Interviewer: The target is L-threonylcarbamoyladenylate synthase from Thermoplasmata, with this sequence: MGSENKQKMSLCILSAVDTLKKGKLVVYPTETLYGLGAVAFDERAVKKVFEAKQRPLTEPISIAVNGLEMVRKVARVNMVALKLYDAFLPGPLTLILKAEKGLSNLLVKGGKLGVRVPSHPIALKLITGVGAPLTSTSANLHGGQDPISLDIAKMQLGNRVSLYIEGGVLGGLPSTVVELTSDKPKVLRESIISKEDVLRVTNNG

The starting design is an 82-residue minibinder: MLTEEEERRERVRKRYKSRFQSLAIKYHRAKIKFRLRVRAVRREGGENAEEEIEELEEEFEEEEEEYPARFEELAEEMKAEM

Predicted starting complex, target first:
Amino acid sequence: MGSENKQKMSLCILSAVDTLKKGKLVVYPTETLYGLGAVAFDERAVKKVFEAKQRPLTEPISIAVNGLEMVRKVARVNMVALKLYDAFLPGPLTLILKAEKGLSNLLVKGGKLGVRVPSHPIALKLITGVGAPLTSTSANLHGGQDPISLDIAKMQLGNRVSLYIEGGVLGGLPSTVVELTSDKPKVLRESIISKEDVLRVTNNG
Amino acid sequence: MLTEEEERRERVRKRYKSRFQSLAIKYHRAKIKFRLRVRAVRREGGENAEEEIEELEEEFEEEEEEYPARFEELAEEMKAEM
């Protein structure tokens, strides 16, 4: 019963990790939308993400990491970022941070990098299994319908993706996005985590 | 052009999309509120902080356990209407 389903999911995750390590694309569930994943350090795979989405190369995408240690390998974490991390990550929050060196300009624009720690166990297991950040962008054509189900992702991306991981119907709201490249947080996109939630945490410590 | 059957299925998808979104928002807001409550208790650091946090964790865990079943029930309802 539940044991057999967990075993099938474990094998699916191992297959997906293998697929990602080979430079191929995987659609995976998060607590917000289905994401389109490639290993972030694999520039050719990242470029395939832009091609699959038909996304302008001038519009960088974020990455997903599995924890604070991995964040620090790719971005600078200031005091405000730590407060928001403690309050809301893992979860539906993307932090725009000053990037460290080593990532493609397809992910880093103006020295800035979007970073999220998703709370979905499948996403976390993929990142951990790969041992590196994954791209974190909705699994749809640029400007297309939000991928709250695997069917919607498949309709838009088709065979441009090597493996689709079923995670059911998702909530459909994107992450809240906060820029932390200066002393003052700037809410770029308000969603499940409100601007008031963010300011309460950053103002009051 | 959509047929009448395709139009019916699209109406079902839109109705259930809204219901899934409402449920997901409730779940995520509950998680956020829980995390902020725990954080507030830790910051105040009262004599019973660890006990208060444990009680909050138990309350939230009970609430959180309901959501997988609610999402699954909603998915089965949509499947039956499709």

Designer: Every structure and binding outcome we discuss is a computed prediction, not a measurement.

Interviewer: Is the interaction with the target likely to be reinforced by the binder mutations K17->N and A24->I?

Designer: No, it is predicted to stay about as it is. I24 keeps alanine's contact with target G171 and adds L170, while position 17 still only grazes the target. Elsewhere, binder Q21 and L36 gain contacts, but R29 loses its bonds to target I192 and D197. The template, meaning the best design so far, remains the starting sequence.

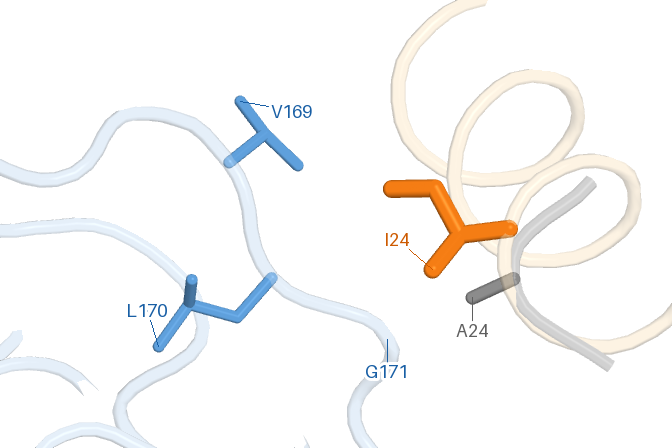
A24->I beside target V169, L170 and G171, with the old side chain gray, the new one orange and target residues blue. The close-ups each come from a single predicted structure, whose polar contacts are dashed; only those that persist from model to model count as bonds in the text.

Interviewer: Would R29->F strengthen how the binder grips the target?

Designer: No, the predicted grip is far weaker. Binder R29 forms a salt bridge with target D197 and a hydrogen bond to the I192 backbone. Phenylalanine's side chain can make neither, and the variant has no reliable placement. Yet the previous variant loses those bonds harmlessly, so they don't fully explain this.

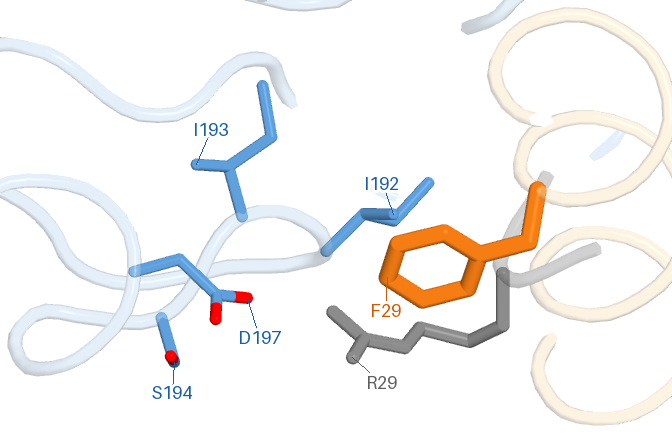
R29->F beside target I192, I193, S194 and D197.

Interviewer: Could R29->A with R35->Y give the binder a tighter hold?

Designer: No, a far looser hold is predicted, with no clear binding position. Besides R29, this removes binder R35, which hydrogen-bonds to the target backbone from D86 through P90. Tyrosine cannot reproduce arginine's spread of hydrogen-bond donors, though either mutation could be responsible.

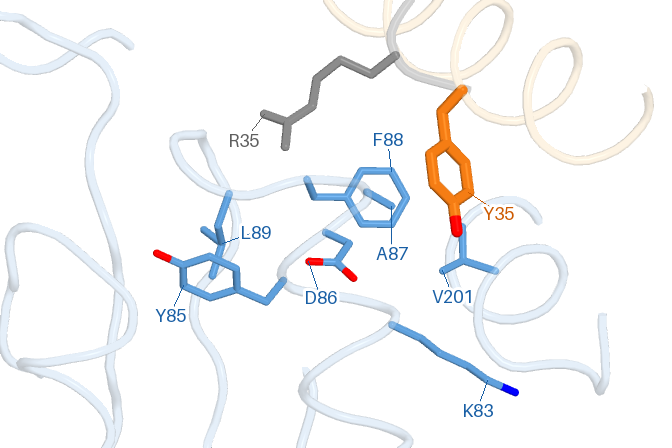
R35->Y near target D86, A87, F88 and L89.

Interviewer: Does the variant with H28->F and R39->Y bind more tightly than the template?

Designer: No, about as tightly in the prediction. Binder F28 still rests against target E31 and I192 but loses histidine's hydrogen bond to the E31 backbone. Y39 trades arginine's contacts with target D86, A87 and G205 for packing on V201, and binder L36 reaches target D197. New packing may offset the lost polar bonds. Neither mutation is kept.

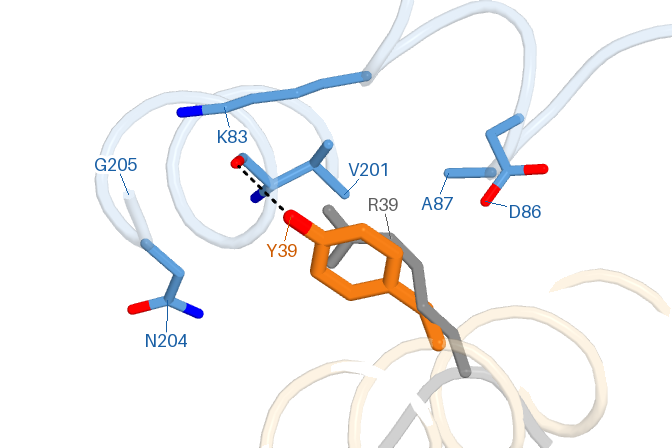
R39->Y among target D86, A87, V201 and G205.

Interviewer: Are K17->M and R39->K likely to reinforce the interaction?

Designer: No, it is predicted to be badly undermined, leaving the binder's position uncertain. Binder K17 only brushes target I148, whereas R39 pairs with target D86 and bonds to the G205 backbone. Lysine keeps the charge but may not span both sites, although its effect can't be separated from methionine's.

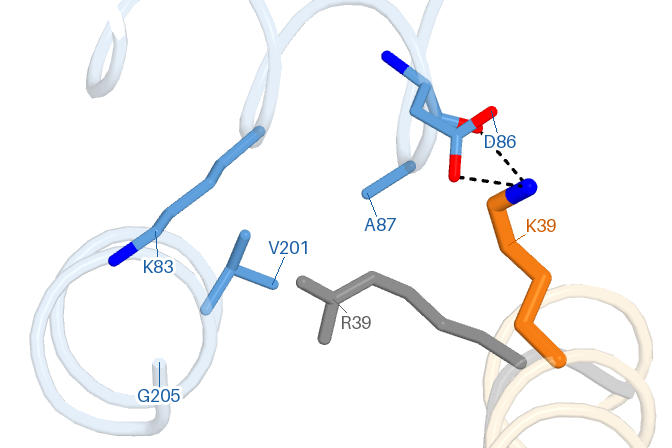
R39->K near target D86, A87, V201 and G205.

Interviewer: Would Q21->R and R35->H strengthen the grip?

Designer: No, they greatly weaken the modelled grip, and no dependable complex emerges. Binder Q21 only skims target G171 and G172. Histidine is shorter than arginine and probably cannot replace R35's bonds to the target backbone, but the new R21 may also contribute.

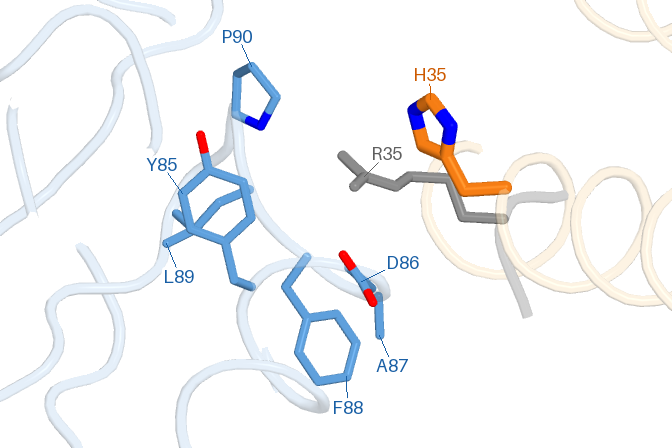
R35->H beside target D86, A87, F88, L89 and P90.

Interviewer: Could K17->D and R39->Q tighten the hold?

Designer: No, the computed hold is looser, with no trustworthy pose to inspect. Glutamine cannot keep binder R39's salt bridge to target D86, and aspartate reverses the charge at binder position 17. Either could matter.

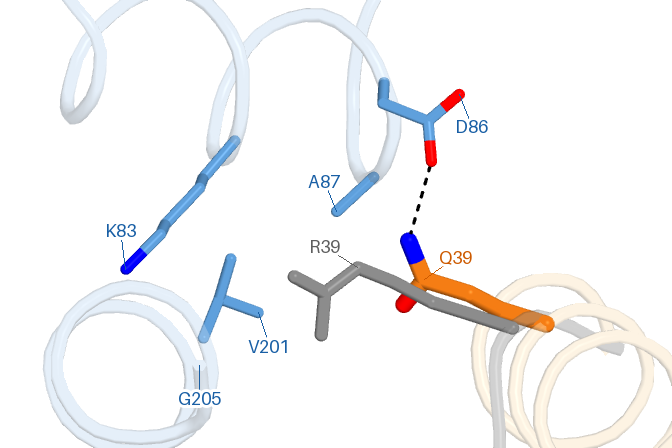
R39->Q near target K83, D86, A87 and G205.

Interviewer: Does the variant with R39->K and R43->L bind more tightly than the template?

Designer: No, it is predicted to bind far less tightly and cannot be placed reliably. Binder R43 hydrogen-bonds to the backbone of target N204 and G205, which leucine's side chain cannot do. With R39 also changed, the binder may lose its attachment to the target's tail.

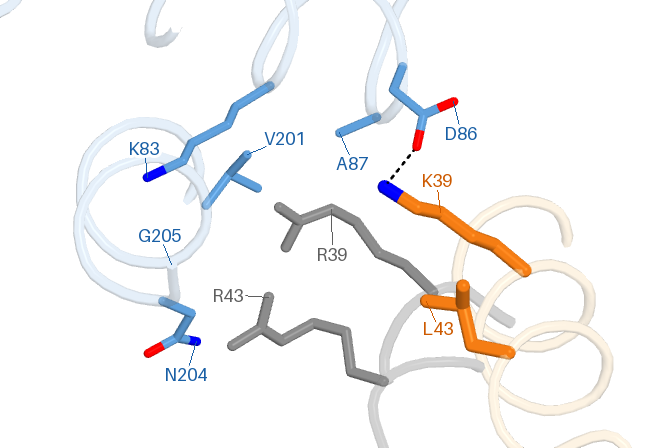
R39->K and R43->L near target D86, V201, N204 and G205.

Interviewer: Is F20->I likely to reinforce the interaction?

Designer: No, the prediction leaves it much the same. Isoleucine lies against target V169 as phenylalanine does, suggesting that a smaller hydrophobic side chain suffices. Binder R29 again loses its bonds to target I192 and D197 without evident cost. The template keeps F20.

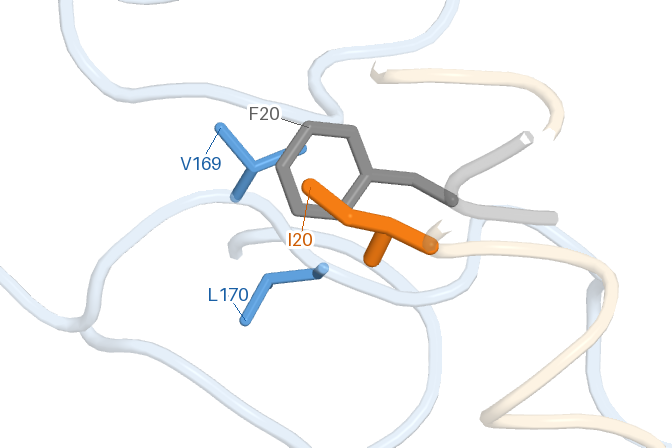
F20->I beside target V169 and L170.

Interviewer: Would F20->W with R39->E strengthen the grip?

Designer: No, the expected grip is far weaker, and the complex is poorly defined. Glutamate puts a negative charge where binder R39 pairs with target D86, so repulsion is plausible. Tryptophan also adds bulk at the contact with target V169, and its share is unknown.

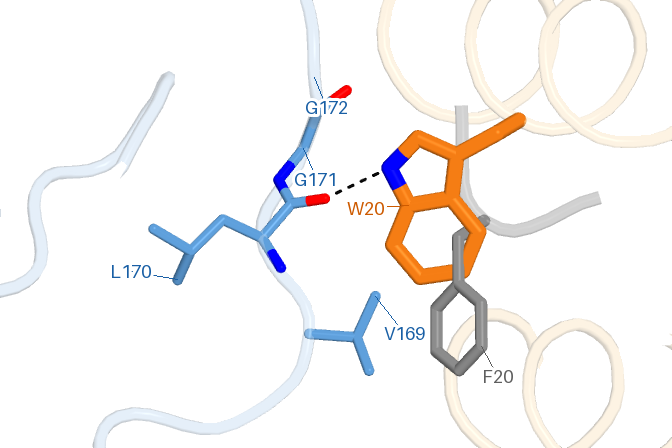
F20->W near target V169, L170, G171 and G172.

Interviewer: Could F20->W with R29->N give a tighter hold?

Designer: No, the predicted hold is looser, without a convincing bound arrangement. Asparagine is neutral and cannot form R29's salt bridge with target D197, while tryptophan may crowd target V169. The contacts don't settle which matters. The template is still the starting design.

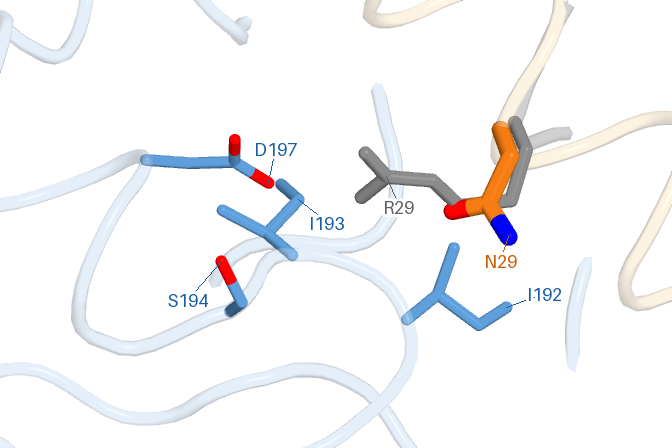
R29->N, with the variant laid onto the earlier design's pose, near target I192, I193, S194 and D197.

Interviewer: Does the R13->Y variant bind more tightly than the template?

Designer: Yes, more tightly in the prediction. Binder R13 has no steady contact, whereas tyrosine nestles against target I148, S149, D151 and I152 and hydrogen-bonds to S149. A ring with a polar tip appears to suit this mixed patch. Binder R9 also gains a salt bridge to target D151, and binder Q21 engages target G172 and L173. This becomes the template.

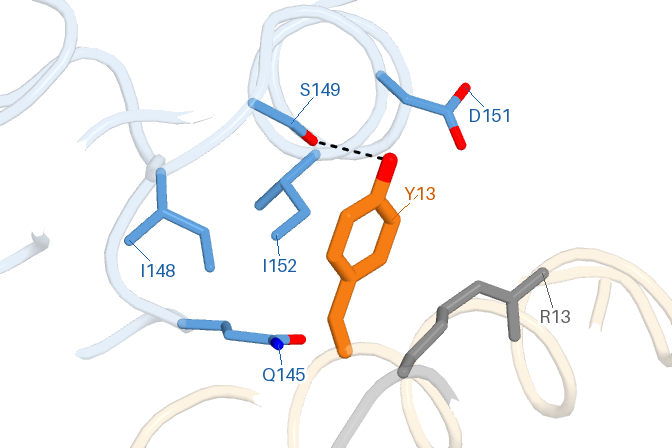
R13->Y beside target I148, S149, D151 and I152.

Interviewer: Are H28->I and A69->N likely to reinforce the interaction?

Designer: No, they are predicted to undermine it. Binder H28 touches target E31 and I192, but isoleucine keeps only I192. Salt bridges from binder R9 and K17 to target D151 and D146 also disappear. Position 69, on the binder's second helix, has no steady contact either way, so I suspect the loss of the ring at 28, though this pair doesn't isolate it.

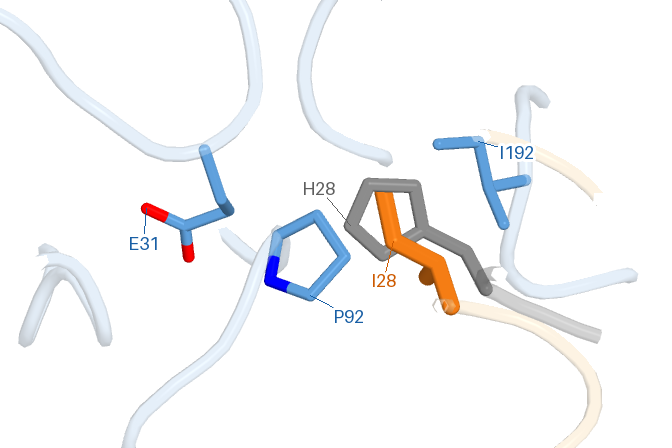
H28->I near target E31, P92 and I192.

Interviewer: Would H28->F and K31->W strengthen the grip?

Designer: Yes, they strengthen predicted binding. Binder F28 retains target E31 and I192 and adds P92. Binder K31 scarcely reaches target S119, but tryptophan lies against F88, G91 and P92, a largely nonpolar surface suited to a broad ring. The mutations may cooperate around that proline, and both join Y13 in the template.

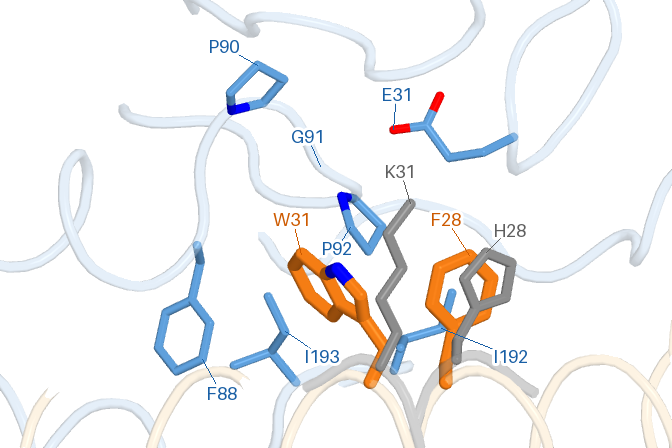
H28->F and K31->W among target E31, F88, G91, P92 and I192.

Interviewer: Could K17->E and I32->R give a tighter hold?

Designer: No, a far looser hold is predicted, with no credible placement. In this template binder K17 forms a salt bridge with target D146, which glutamate would probably repel. Binder I32 sits against target I192 and I193, where arginine would bring charge into a hydrophobic contact. Either or both could explain the drop.

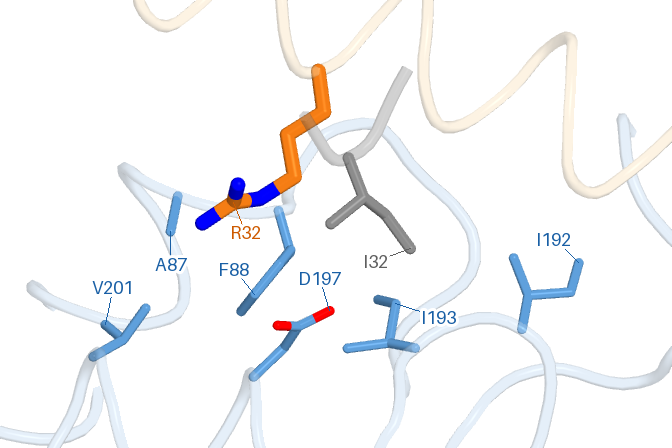
I32->R near target F88, I192, I193 and D197.

Interviewer: Does the variant with E10->L and R39->Y bind more tightly than the template?

Designer: Yes, it is computed to bind more tightly. Binder position 10 moves from target Q145 to I152, a natural partner for leucine. In this template binder R39 contacts only target V201, while tyrosine covers D86, A87 and V201. Binder R9 and R35 gain packing too. Unlike the earlier Y39 variant, this one has no salt bridge at 39 to sacrifice, though L10 could also account for the gain. Both are carried forward.

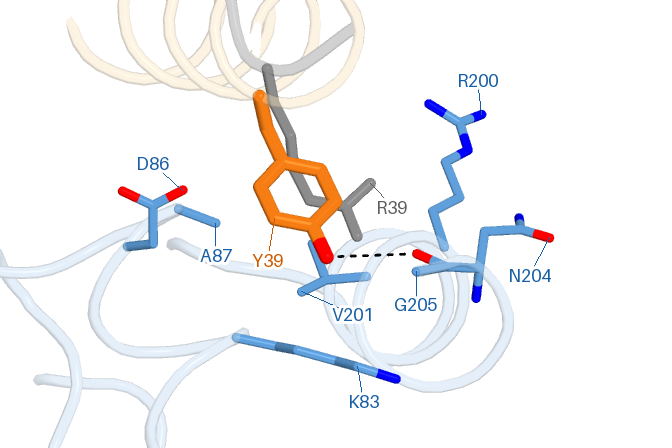
R39->Y beside target D86, A87 and V201.

Interviewer: Are K14->E and W31->L likely to reinforce the interaction?

Designer: No, the modelled interaction is undermined. Binder position 14 swaps packing against target Q145 for a hydrogen bond to it. Leucine at 31 loses tryptophan's contacts with target F88, G91 and P92 and finds no steady replacement. That suggests size matters there, although the charge reversal at 14 may contribute.

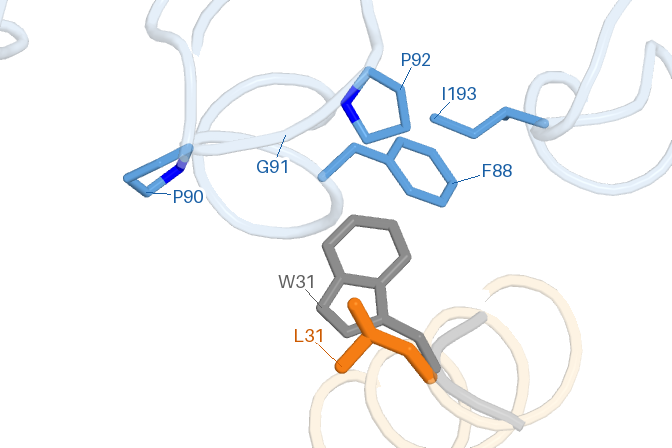
W31->L near target F88, P90, G91 and P92.

Interviewer: Would A40->E strengthen the grip?

Designer: No, predicted binding stays roughly where it is. Binder A40 has no steady contact, and glutamate adds a salt bridge to target R200. The cost of pulling those charges away from water may cancel the benefit. The template keeps A40.

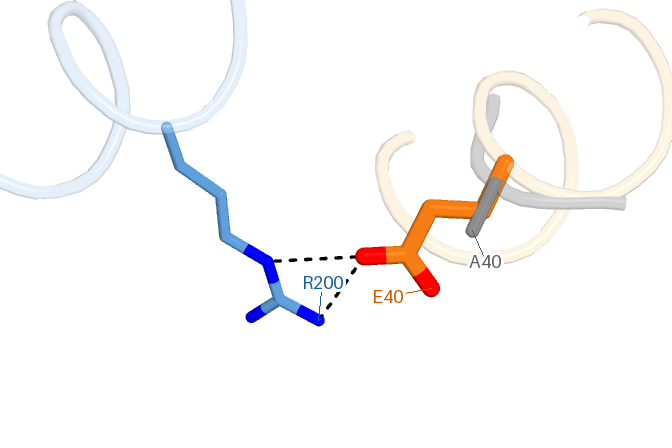
A40->E beside target R200.

Interviewer: Which design comes out best overall?

Designer: The one carrying E10->L, R13->Y, H28->F, K31->W and R39->Y. It has a confidently modelled interface and is predicted to bind far better than the start. Its sequence is: MLTEEEERRLRVYKRYKSRFQSLAIKYFRAWIKFRLRVYAVRREGGENAEEEIEELEEEFEEEEEEYPARFEELAEEMKAEM

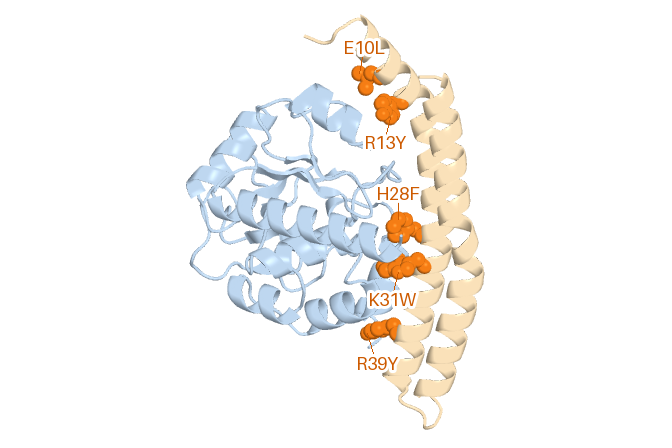
The whole final complex, with the target pale blue, the binder pale orange and side chains that differ from the start as orange spheres.

Interviewer: What does this target want from a binder?

Designer: The predictions favor a long helix presenting aromatic side chains to several patches. The clearest case is binder Y13, against target I148, S149, D151 and I152. Binder F28 and W31 around target P92 are favored as a pair, as are L10 on target I152 and Y39 on target D86, A87 and V201. Binder position 20 accepts phenylalanine or isoleucine against target V169.

They also favor keeping binder I32 hydrophobic against target I192 and I193, K17 positive near target D146, and R35 and R43 available to bond with the target backbone, though that evidence comes from paired mutations. Binder R29 is worth retaining, since every variant replacing it fares worse, even though its contacts don't explain why.

The predictions disfavor variants with isoleucine at binder position 28, leucine at 31, tryptophan at 20, an acid at 17, or lysine, glutamine or glutamate at 39, each seen only alongside another mutation. Overall, they reward broader packing more than an extra salt bridge to target R200.